The target was a bacterial single-stranded DNA-binding protein, of the family that coats exposed DNA during replication and repair. Its site was a set of β-strands and flanking loops, where acidic and basic side chains lay among tyrosines and small nonpolar patches.

Target sequence: MSYIVRTGNLASTPELRQGEHGPYTYARVIVSDRIRQEDGSYADGPAVAYDVAVSGNQATNLVDAAQMGGNIRVTFAGRYRVTEYRGEQGSRIQHEVNADEVAVSLRGQTVRVITPSTSETGD

Starting antibody Fv: VH: QVQLVQSGAEVKKPGSSVKVSCKASGYTFTNYSINWVRQAPGQGLEYLGIIYPLVGYTNYNEKFKGRVTITADKSTSTAYMELSSLRSEDTAVYYCARSSGTSLGGDRGFDVWGQGTMVTVSS VL: DVVMTQSPLSLPVTLGQPASISCRSSQSVEGWFGFTYLYWFQQRPGQSPRRLIYQVSNRDSGVPDRFSGSGSGTDFTLKISRVEAEDVGVYYCMQAYIEPYTFGQGTKLEIK

The predicted pose of the binder on its target:
């Protein structure tokens, strides 16, 4: 099993679910590399969809961020598996990641950090 | 109320192209994917492909690769499906359908459907 | 492609009696956390499809509780505990784990 770190945009707003081991979510992240052209400019390379599994409080926080921020850019890091399905009509590759870490990217967006605290309701 | 309203019925000759529109209202268009499905008379449902309007990511059923193009206009909250090189077997009702904005099962299950657009291909 | 096989394809039922529709996938449609990308749709005559069940067993808002979904692995079932006249139509299962998403052949439910 490989380990991968990639950055891209949420394709849509993920939904939080409760599982046997706590909250989780499954987010599709679209990654495009910037490809340098011969004239020195940059263009987007092919888009690749990653299905990123996130658990625990990171899942809760990711869903909250996506609901508040809409079009957010995230970096994910985790265990990576690739499934190739071959049929008579061609091949399909599915990219799945079980994330150890998901973070909001600071590229092109501003982030306000809100630290959860038991004293927030007492202040 | 969430709605997907499609363009009207079309009669086309073999070899031509058709472009069906799907106008979304009642929700934030860029938070959800739009999928296209068709149904030939008396037949079952057949998936054509998907667009995530937020990022412009598309994926097509390989059976239609080279003939289908799915696009979206964020400013009008409208998705389009274009099918080229039409044949008589492309005669069908074409539906657009929204996936929910979540990454869990519901995100990929079509919770809202358009009314359908009959496309008839005849000489 | 993942092949979805429904059984039966034609289902005549007496009003008030139960109905059961089977759906089998050619491979697992389950993700990392055991989430299963399996959905059920109803298409009444002359209408667009309507989602009934998402994620194997969850009813959509407004779907009567006489509809239930169950299953695991590659075997899934839609049940109607007491069929009503308005349940006439075609029922489809769909997997959305691996693109292209694929539907079963459909089960036509009729009142006999």
């Amino acid at each position: 099993m490989s380990y991968i770190v990639r950055t891209g945009n949420l394709a849509s707003t993920p939904e939080l679910r409760q599982g046997e081991h706590g909250p989780y979510t499954y987010a599709r992240v679209i990654v495009s590399d910037r490809i340098r052209q011969e004239d020195g400019s940059y263009a987007d390379g092919p888009a690749v969809a990653y299905d990123v599994a996130v658990s625990g409080n990171q899942a809760t926080n990711l869903v909250d961020a996506a609901q508040m921020g809409g079009n957010i850019r995230v970096t994910f890091a985790g265990r990576y598996r690739v499934t190739e399905y071959r049929g008579e009509q061609g091949s399909r590759i599915q990219h799945e990641v079980n994330a150890d870490e998901v973070a909001v990217s600071l590229r092109g967006q501003t982030v306000r950090v809100i630290t959860p605290s038991t004293s927030e309701t007492g202040d | 109320q969430v709605q997907l309203v499609q363009s009207g019925a079309e009669v086309k000759k073999p070899g031509s192209s058709v472009k069906v529109s799907c106008k979304a209202s009642g929700y934030t268009f860029t938070n959800y994917s739009i999928n296209w499905v068709r149904q030939a008379p008396g037949q079952g449902l057949e998936y054509l492909g998907i667009i995530y309007p937020l990022v412009g990511y598309t994926n097509y059923n390989e059976k239609f690769k080279g003939r289908v193009t799915i696009t979206a206009d964020k400013s009008t909250s409208t998705a389009y499906m274009e099918l080229s090189s039409l044949r008589s077997e492309d005669t069908a009702v074409y539906y657009c359908a929204r996936s929910s904005g979540t990454s869990l099962g519901g995100d990929r299950g079509f919770d809202v459907w358009g009314q359908g657009t009959m496309v008839t291909v005849s000489s | 492609d993942v092949v979805m096989t429904q059984s039966p394809l034609s289902l005549p039922v007496t009003l008030g009696q139960p109905a059961s529709i089977s759906c089998r996938s050619s491979q697992s449609v389950e993700g990392w956390f055991g989430f299963t990308y399996l959905y059920w749709f109803q298409q009444r005559p002359g209408q667009s499809p309507r989602r009934l069940i998402y994620q194997v067993s969850n009813r959509d808002s407004g779907v009567p509780d006489r509809f239930s979904g169950s299953g695991s692995g590659t075997d899934f079932t839609l049940k109607i505990s007491r069929v009503e006249a308005e349940d006439v139509g075609v029922y489809y299962c769909m997997q959305a784990y691996i693109e292209p998403y694929t539907f079963g052949q459909g089960t036509k439910l009729e009142i006999k």

All structures and outcomes here were predicted by computer, and none was tested at the bench. Numbering ran sequentially along each chain, without an antibody scheme. Binder residues are marked heavy or light, and all others belong to the target.

The first mutant combined heavy Asp107→Tyr and light Tyr97→Gln. In the starting design, which served as the initial reference, the aspartate hydrogen-bonded to Ser12, while the tyrosine bonded to Glu96 and, through its backbone, to Gln94. All told, this mutant was predicted to bind far more weakly. It had no reliable placement on the target. Lost hydrogen bonds were a plausible cause, though neither swap could be singled out.

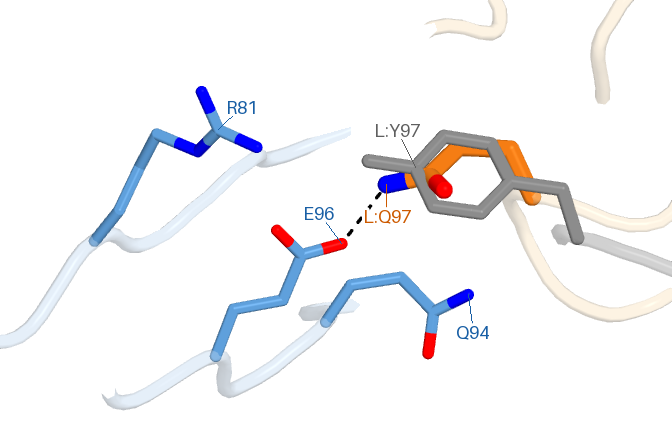
Light Tyr97→Gln, with the old side chain in gray, the new one in orange, and target Arg81, Gln94 and Glu96 in blue. In every panel, a dashed line is a polar contact in that particular model; the text goes by what most predictions agree on, which may be fewer bonds.

Heavy Tyr52→Thr was paired with light Trp32→Gln. The tyrosine had rested on Ala11 and hydrogen-bonded to Arg28, and the tryptophan had covered Met1, Tyr26, Arg81, Glu96 and Asn98. Should the binder carry both, its affinity was expected to fall steeply. No trustworthy complex emerged, perhaps because smaller polar groups could not replace two broad rings.

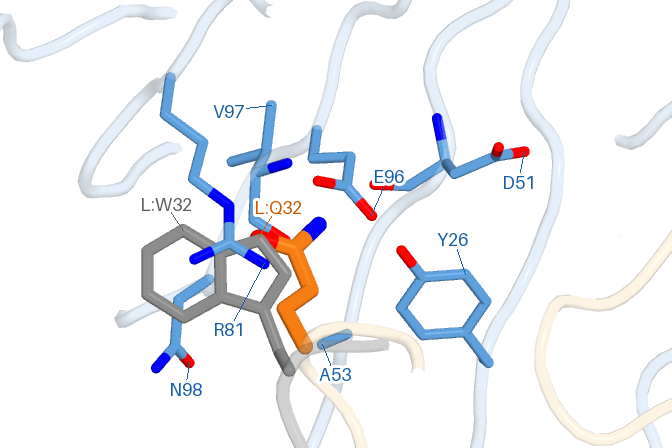
Light Trp32→Gln, laid onto the reference pose, near target Tyr26, Arg81, Glu96 and Asn98.

Next came heavy Ser100→Arg and light Gly31→Ser. The original serine had no lasting contact, and the glycine only grazed Arg81 and Glu96. With these swaps present, modelled binding appeared enhanced, and the mutant became the reference. Heavy Arg100 formed a salt bridge with Glu15 despite the nearby positive charge of Arg17, while light Ser31 brushed Glu96. Heavy Leu54 gained packing on Ala11 and Ser12, and light Gln27 on Tyr85, although light Phe33 left Tyr24 and Val54. Either the bridge or the repacking could have helped.

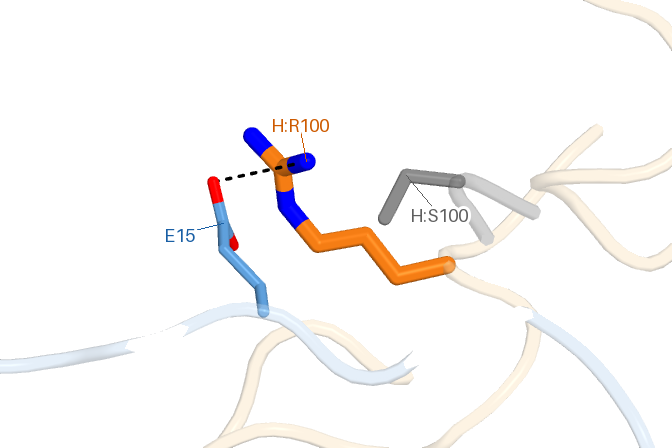
Heavy Ser100→Arg beside target Glu15.

Heavy Asn59→Trp replaced a hydrogen-bond partner of Arg92. Overall, the mutant was predicted to bind about as well as the reference, which was kept. The tryptophan hardly reached Arg92, and the backbone of heavy Tyr60 also lost its bond to that arginine. Those bonds apparently contributed little.

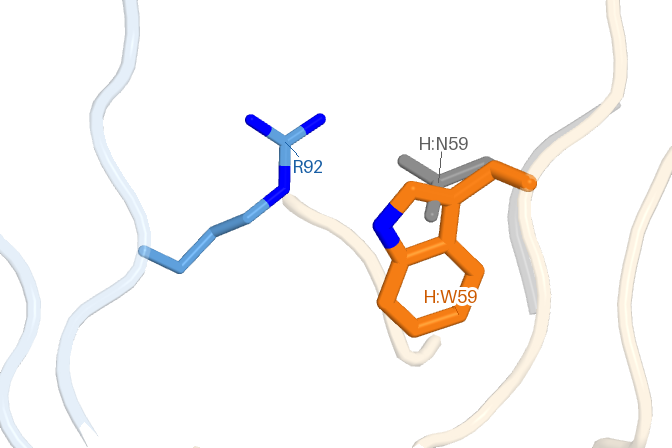
Heavy Asn59→Trp beside target Arg92.

Heavy Arg100→Asn and heavy Leu104→Tyr changed the arginine bridging to Glu15 and a leucine lying against Glu15 and Arg17. For a binder carrying both, affinity was expected to hold roughly steady, so the reference stayed. Both new residues merely skimmed Glu15. Light Pro100 settled onto Arg92, and light Phe33 lost Asp51. The salt bridge seemed dispensable, at least in this pairing.

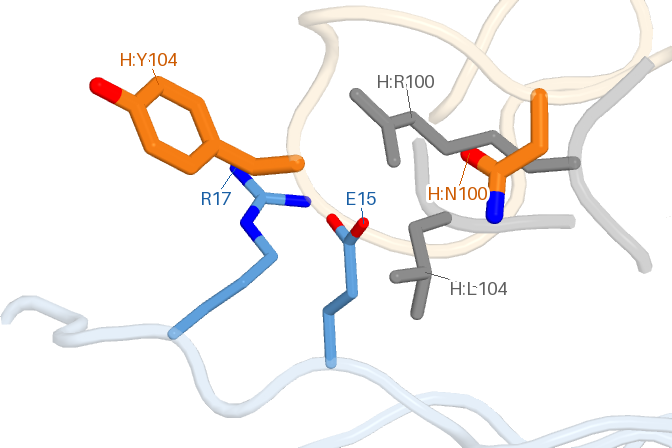
Heavy Leu104→Tyr and Arg100→Asn near target Glu15 and Arg17, with the old binder laid onto the new pose.

Heavy Leu104→Pro altered the same leucine, while light Ser31→Gly removed a side chain in faint contact with Glu96. In their presence, computed binding appeared essentially unaffected, and neither was adopted. The proline lay against Tyr26 and Asp51, and the glycine grazed Arg81 and Glu96. The heavy loop may have traded one patch for another of similar worth.

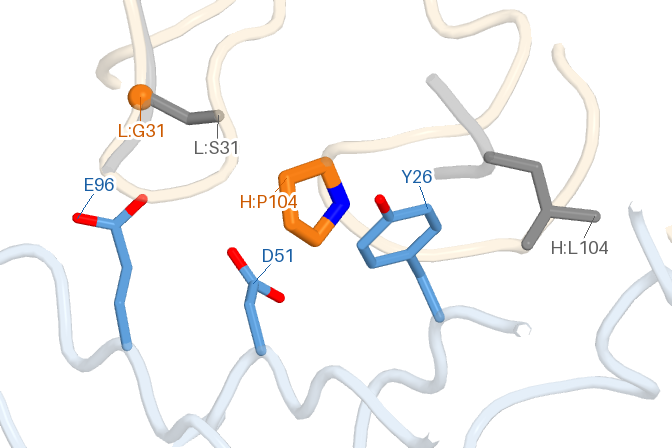
Heavy Leu104→Pro and light Ser31→Gly near target Tyr26, Asp51 and Glu96, with the old binder laid onto the new pose.

Heavy Tyr52→Trp and light Glu99→Thr both involved partners of Arg28, which the tyrosine held by a hydrogen bond and the glutamate by a salt bridge. Taken together, they gave a mutant predicted to bind far more weakly. Its position on the target was uncertain. Threonine lacks the charge and tryptophan the hydroxyl, so Arg28 was probably left poorly matched.

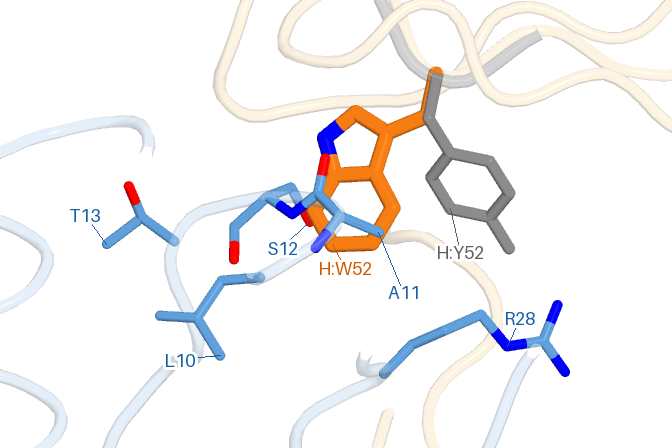
Heavy Tyr52→Trp, laid onto the reference pose, near target Ala11, Ser12 and Arg28.

Heavy Leu54→Gln came with light Phe33→Gln. The leucine had touched Ala11, Ser12 and Asn71, and the phenylalanine Tyr26, Asp51, Ala53, Glu96 and Val97. Should the binder carry these glutamines, its affinity was expected to fall. Heavy Gln54 kept only Asn71, while light Gln33 kept Tyr26 and Ala53 and hydrogen-bonded to Asn98. The new bond likely could not repay the nonpolar packing lost across the two sites.

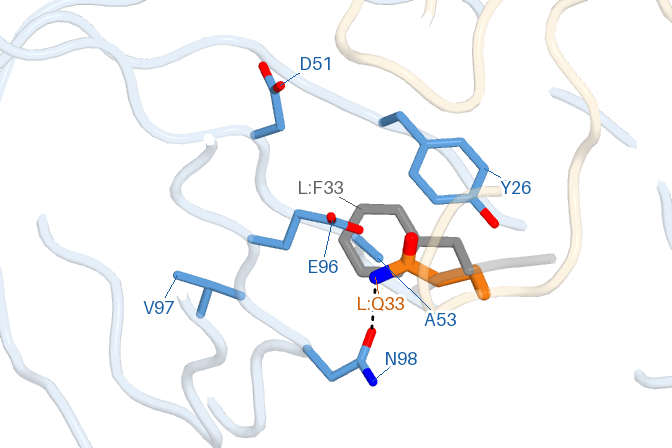
Light Phe33→Gln among target Tyr26, Ala53 and Asn98.

Heavy Tyr57→Gln was tried with light Trp32→Gln. The tyrosine covered Ile30, Ala47 and Ala49, and the tryptophan by now spanned Met1, Arg79 to Arg81, and Glu96 to Asn98. With both swaps in place, predicted binding appeared greatly diminished, and no dependable bound arrangement was found. Both mutants lacking this tryptophan had fared badly, suggesting an anchoring role, but each had also lost a heavy-chain tyrosine.

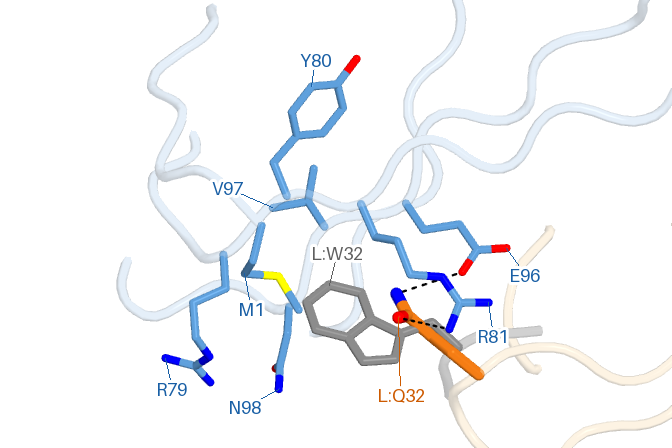
Light Trp32→Gln near target Arg79, Tyr80, Arg81 and Glu96.

Light Phe33→Leu and light Pro100→Ala changed the ring beside Tyr26 and Ala53 and a proline at the fringe of Arg92. On balance, the mutant was predicted to bind more weakly. The leucine met Tyr26, Ala53 and Asn98 but missed Asp51, Glu96 and Val97, while the alanine still grazed Arg92. Reduced coverage was a likely cause, though losing proline's rigidity could also have mattered.

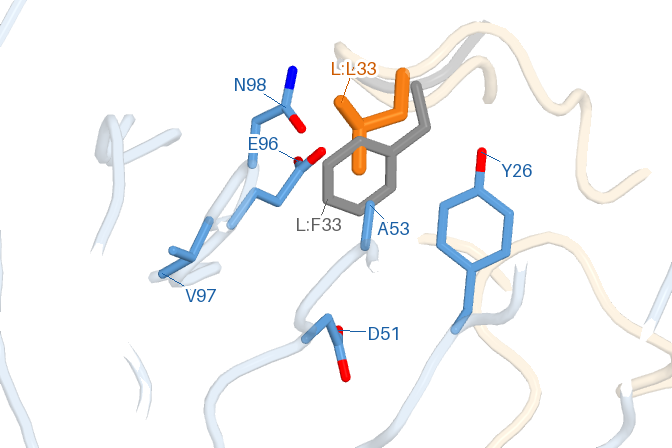
Light Phe33→Leu near target Tyr26, Asp51, Ala53 and Asn98.

Heavy Leu104→Glu and light Phe33→Tyr replaced the leucine on Glu15 and Arg17 and added a hydroxyl to the ring beside Tyr26. Were the binder to carry both, its affinity was expected to drop sharply. The glutamate lay on Tyr26, close to the negative charges of Asp51 and Glu96. The new tyrosine hydrogen-bonded to the backbone of Val97 and Asn98. Charge repulsion was the likelier culprit, since neutral replacements at heavy 104 had been tolerated.

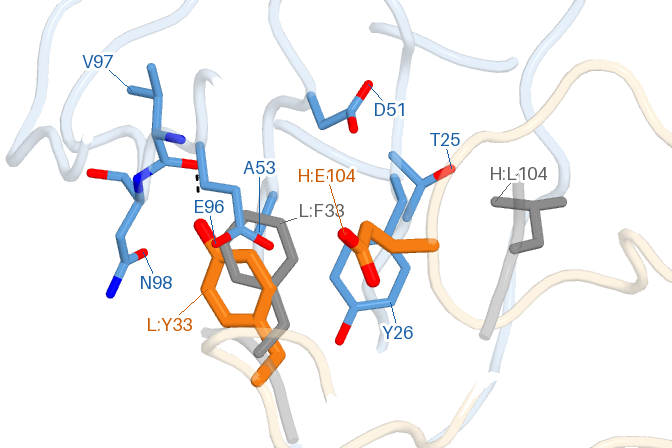
Light Phe33→Tyr and heavy Leu104→Glu near target Tyr26, Asp51, Glu96, Val97 and Asn98.

Light Ser31→Leu enlarged a residue that had only brushed Glu96. In its presence, modelled binding appeared severely diminished, and the binder could not be placed with confidence. Because glycine and serine had both been accommodated, this loop position probably had little room for a bulky nonpolar group.

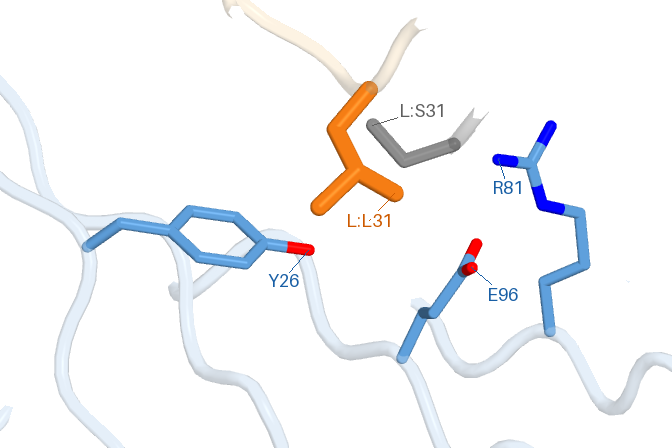
Light Ser31→Leu near target Tyr26, Arg81 and Glu96.

Heavy Asp107→Glu lengthened an acid with no persistent contact in the reference, and light Phe33→Val shortened the side chain reaching from Tyr26 to Val97. All told, this mutant was computed to bind more weakly. The glutamate skimmed Glu15 and Arg17, the valine held only Tyr26 and Ala53, and heavy Leu104 left Arg17. Valine was plausibly too short to fill the ring's space.

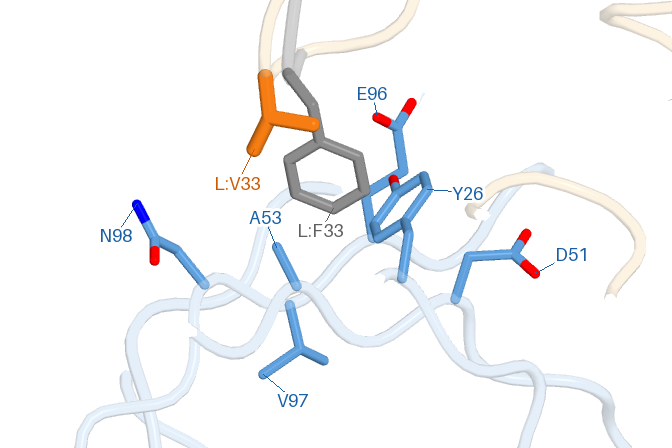
Light Phe33→Val near target Tyr26, Ala53, Glu96 and Val97.

Heavy Gly109→Leu added a side chain at a CDR-H3 position that had no regular contact with the target. Should the binder carry it, affinity was expected to rise, and this mutant became the reference. The leucine itself stayed off the target. However, heavy Arg100 exchanged its Glu15 salt bridge for hydrogen bonds to the backbone of Thr13 and Pro14, heavy Arg108 moved away from the like-charged Arg28, and heavy Val55 reached Asn71. Replacing a flexible glycine probably reshaped the loop.

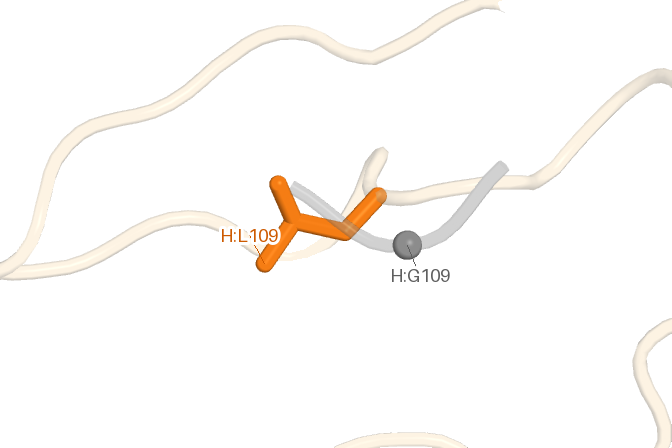
Heavy Gly109→Leu, with no target residue near enough to draw.

Light Tyr37→Leu and light Ala96→Gly trimmed two residues, neither in steady contact with the target in the reference. With the pair present, predicted binding appeared enhanced, and both were carried into a new reference. Neither replacement engaged the target, so contacts did not explain the gain.

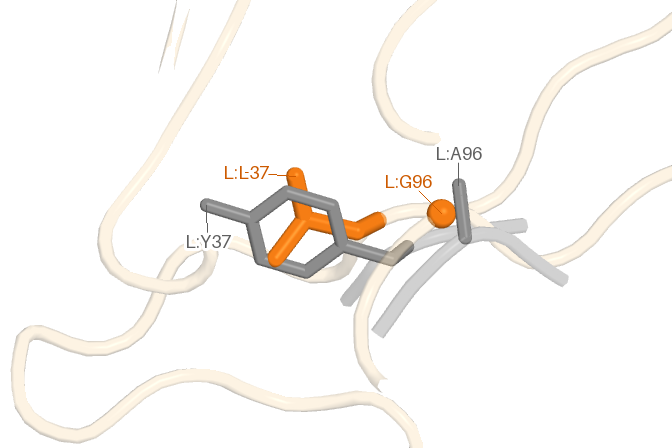
Light Tyr37→Leu and Ala96→Gly, with no target residue near enough to draw.

Heavy Arg108→Asn was combined with light Phe33→Met. The arginine now formed a salt bridge with Glu15, near Arg17, and the phenylalanine rested on Tyr26, Ala53 and Asn98. Altogether, the mutant was predicted to bind more weakly and was set aside. Methionine kept the ring's partners, but asparagine scarcely reached Glu15. Heavy Arg100 lost its bond to Pro14, and heavy Thr102 lost packing on Ala27 and Arg28. These losses may have outweighed new hydrogen bonds to Asp51, Arg17 and Glu96.

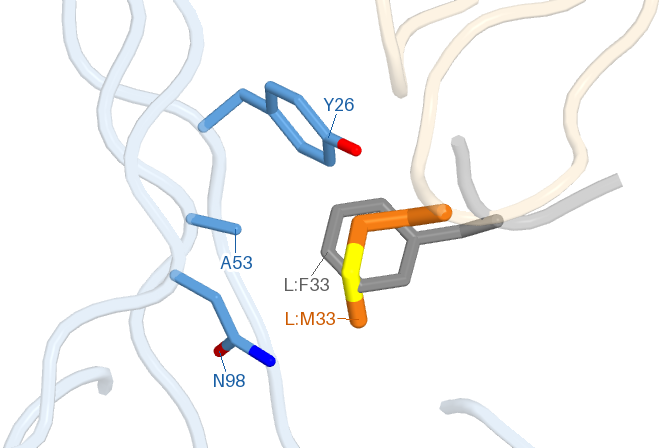
Light Phe33→Met beside target Tyr26, Ala53 and Asn98.

The best design therefore carried heavy Ser100→Arg and Gly109→Leu with light Gly31→Ser, Tyr37→Leu and Ala96→Gly. It was predicted to bind far better than the start, with a confidently modelled interface.

Final sequence: VH: QVQLVQSGAEVKKPGSSVKVSCKASGYTFTNYSINWVRQAPGQGLEYLGIIYPLVGYTNYNEKFKGRVTITADKSTSTAYMELSSLRSEDTAVYYCARSRGTSLGGDRLFDVWGQGTMVTVSS VL: DVVMTQSPLSLPVTLGQPASISCRSSQSVESWFGFTLLYWFQQRPGQSPRRLIYQVSNRDSGVPDRFSGSGSGTDFTLKISRVEAEDVGVYYCMQGYIEPYTFGQGTKLEIK

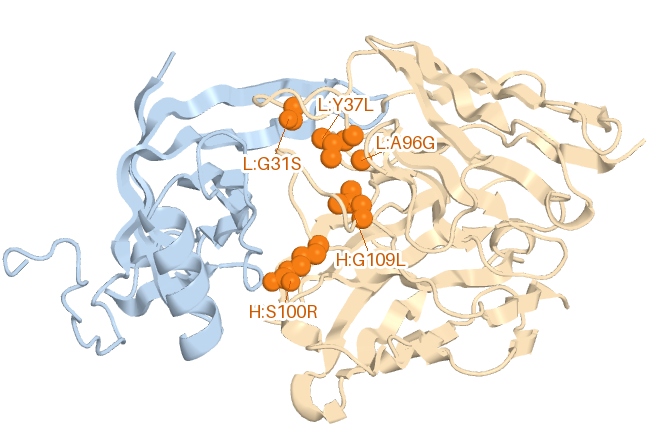
The final complex, with the target in pale blue, the binder in pale orange, and side chains differing from the start as orange spheres.

The predictions favored broad rings at light Trp32, across the strands bearing Arg81 and Glu96, and at light Phe33, against Tyr26 and Ala53. Every mutant replacing either did worse, though always alongside another swap. On similarly paired evidence, they favored heavy Tyr52 and light Glu99 around Arg28, heavy Tyr57 over Ile30, nonpolar heavy Leu54 beside Ala11, and light Tyr97 bonding to Glu96.

In the preferred CDR-H3, heavy Arg108 paired with Glu15, heavy Arg100 bonded to the neighboring target backbone, and heavy 104 stayed neutral. Residues off the interface counted too, with leucine favored at heavy 109 and the smaller pair at light 37 and 96. The predictions argued against bulk at light 31, an acid near Asp51 and Glu96, and trading aromatic or nonpolar packing for polar side chains.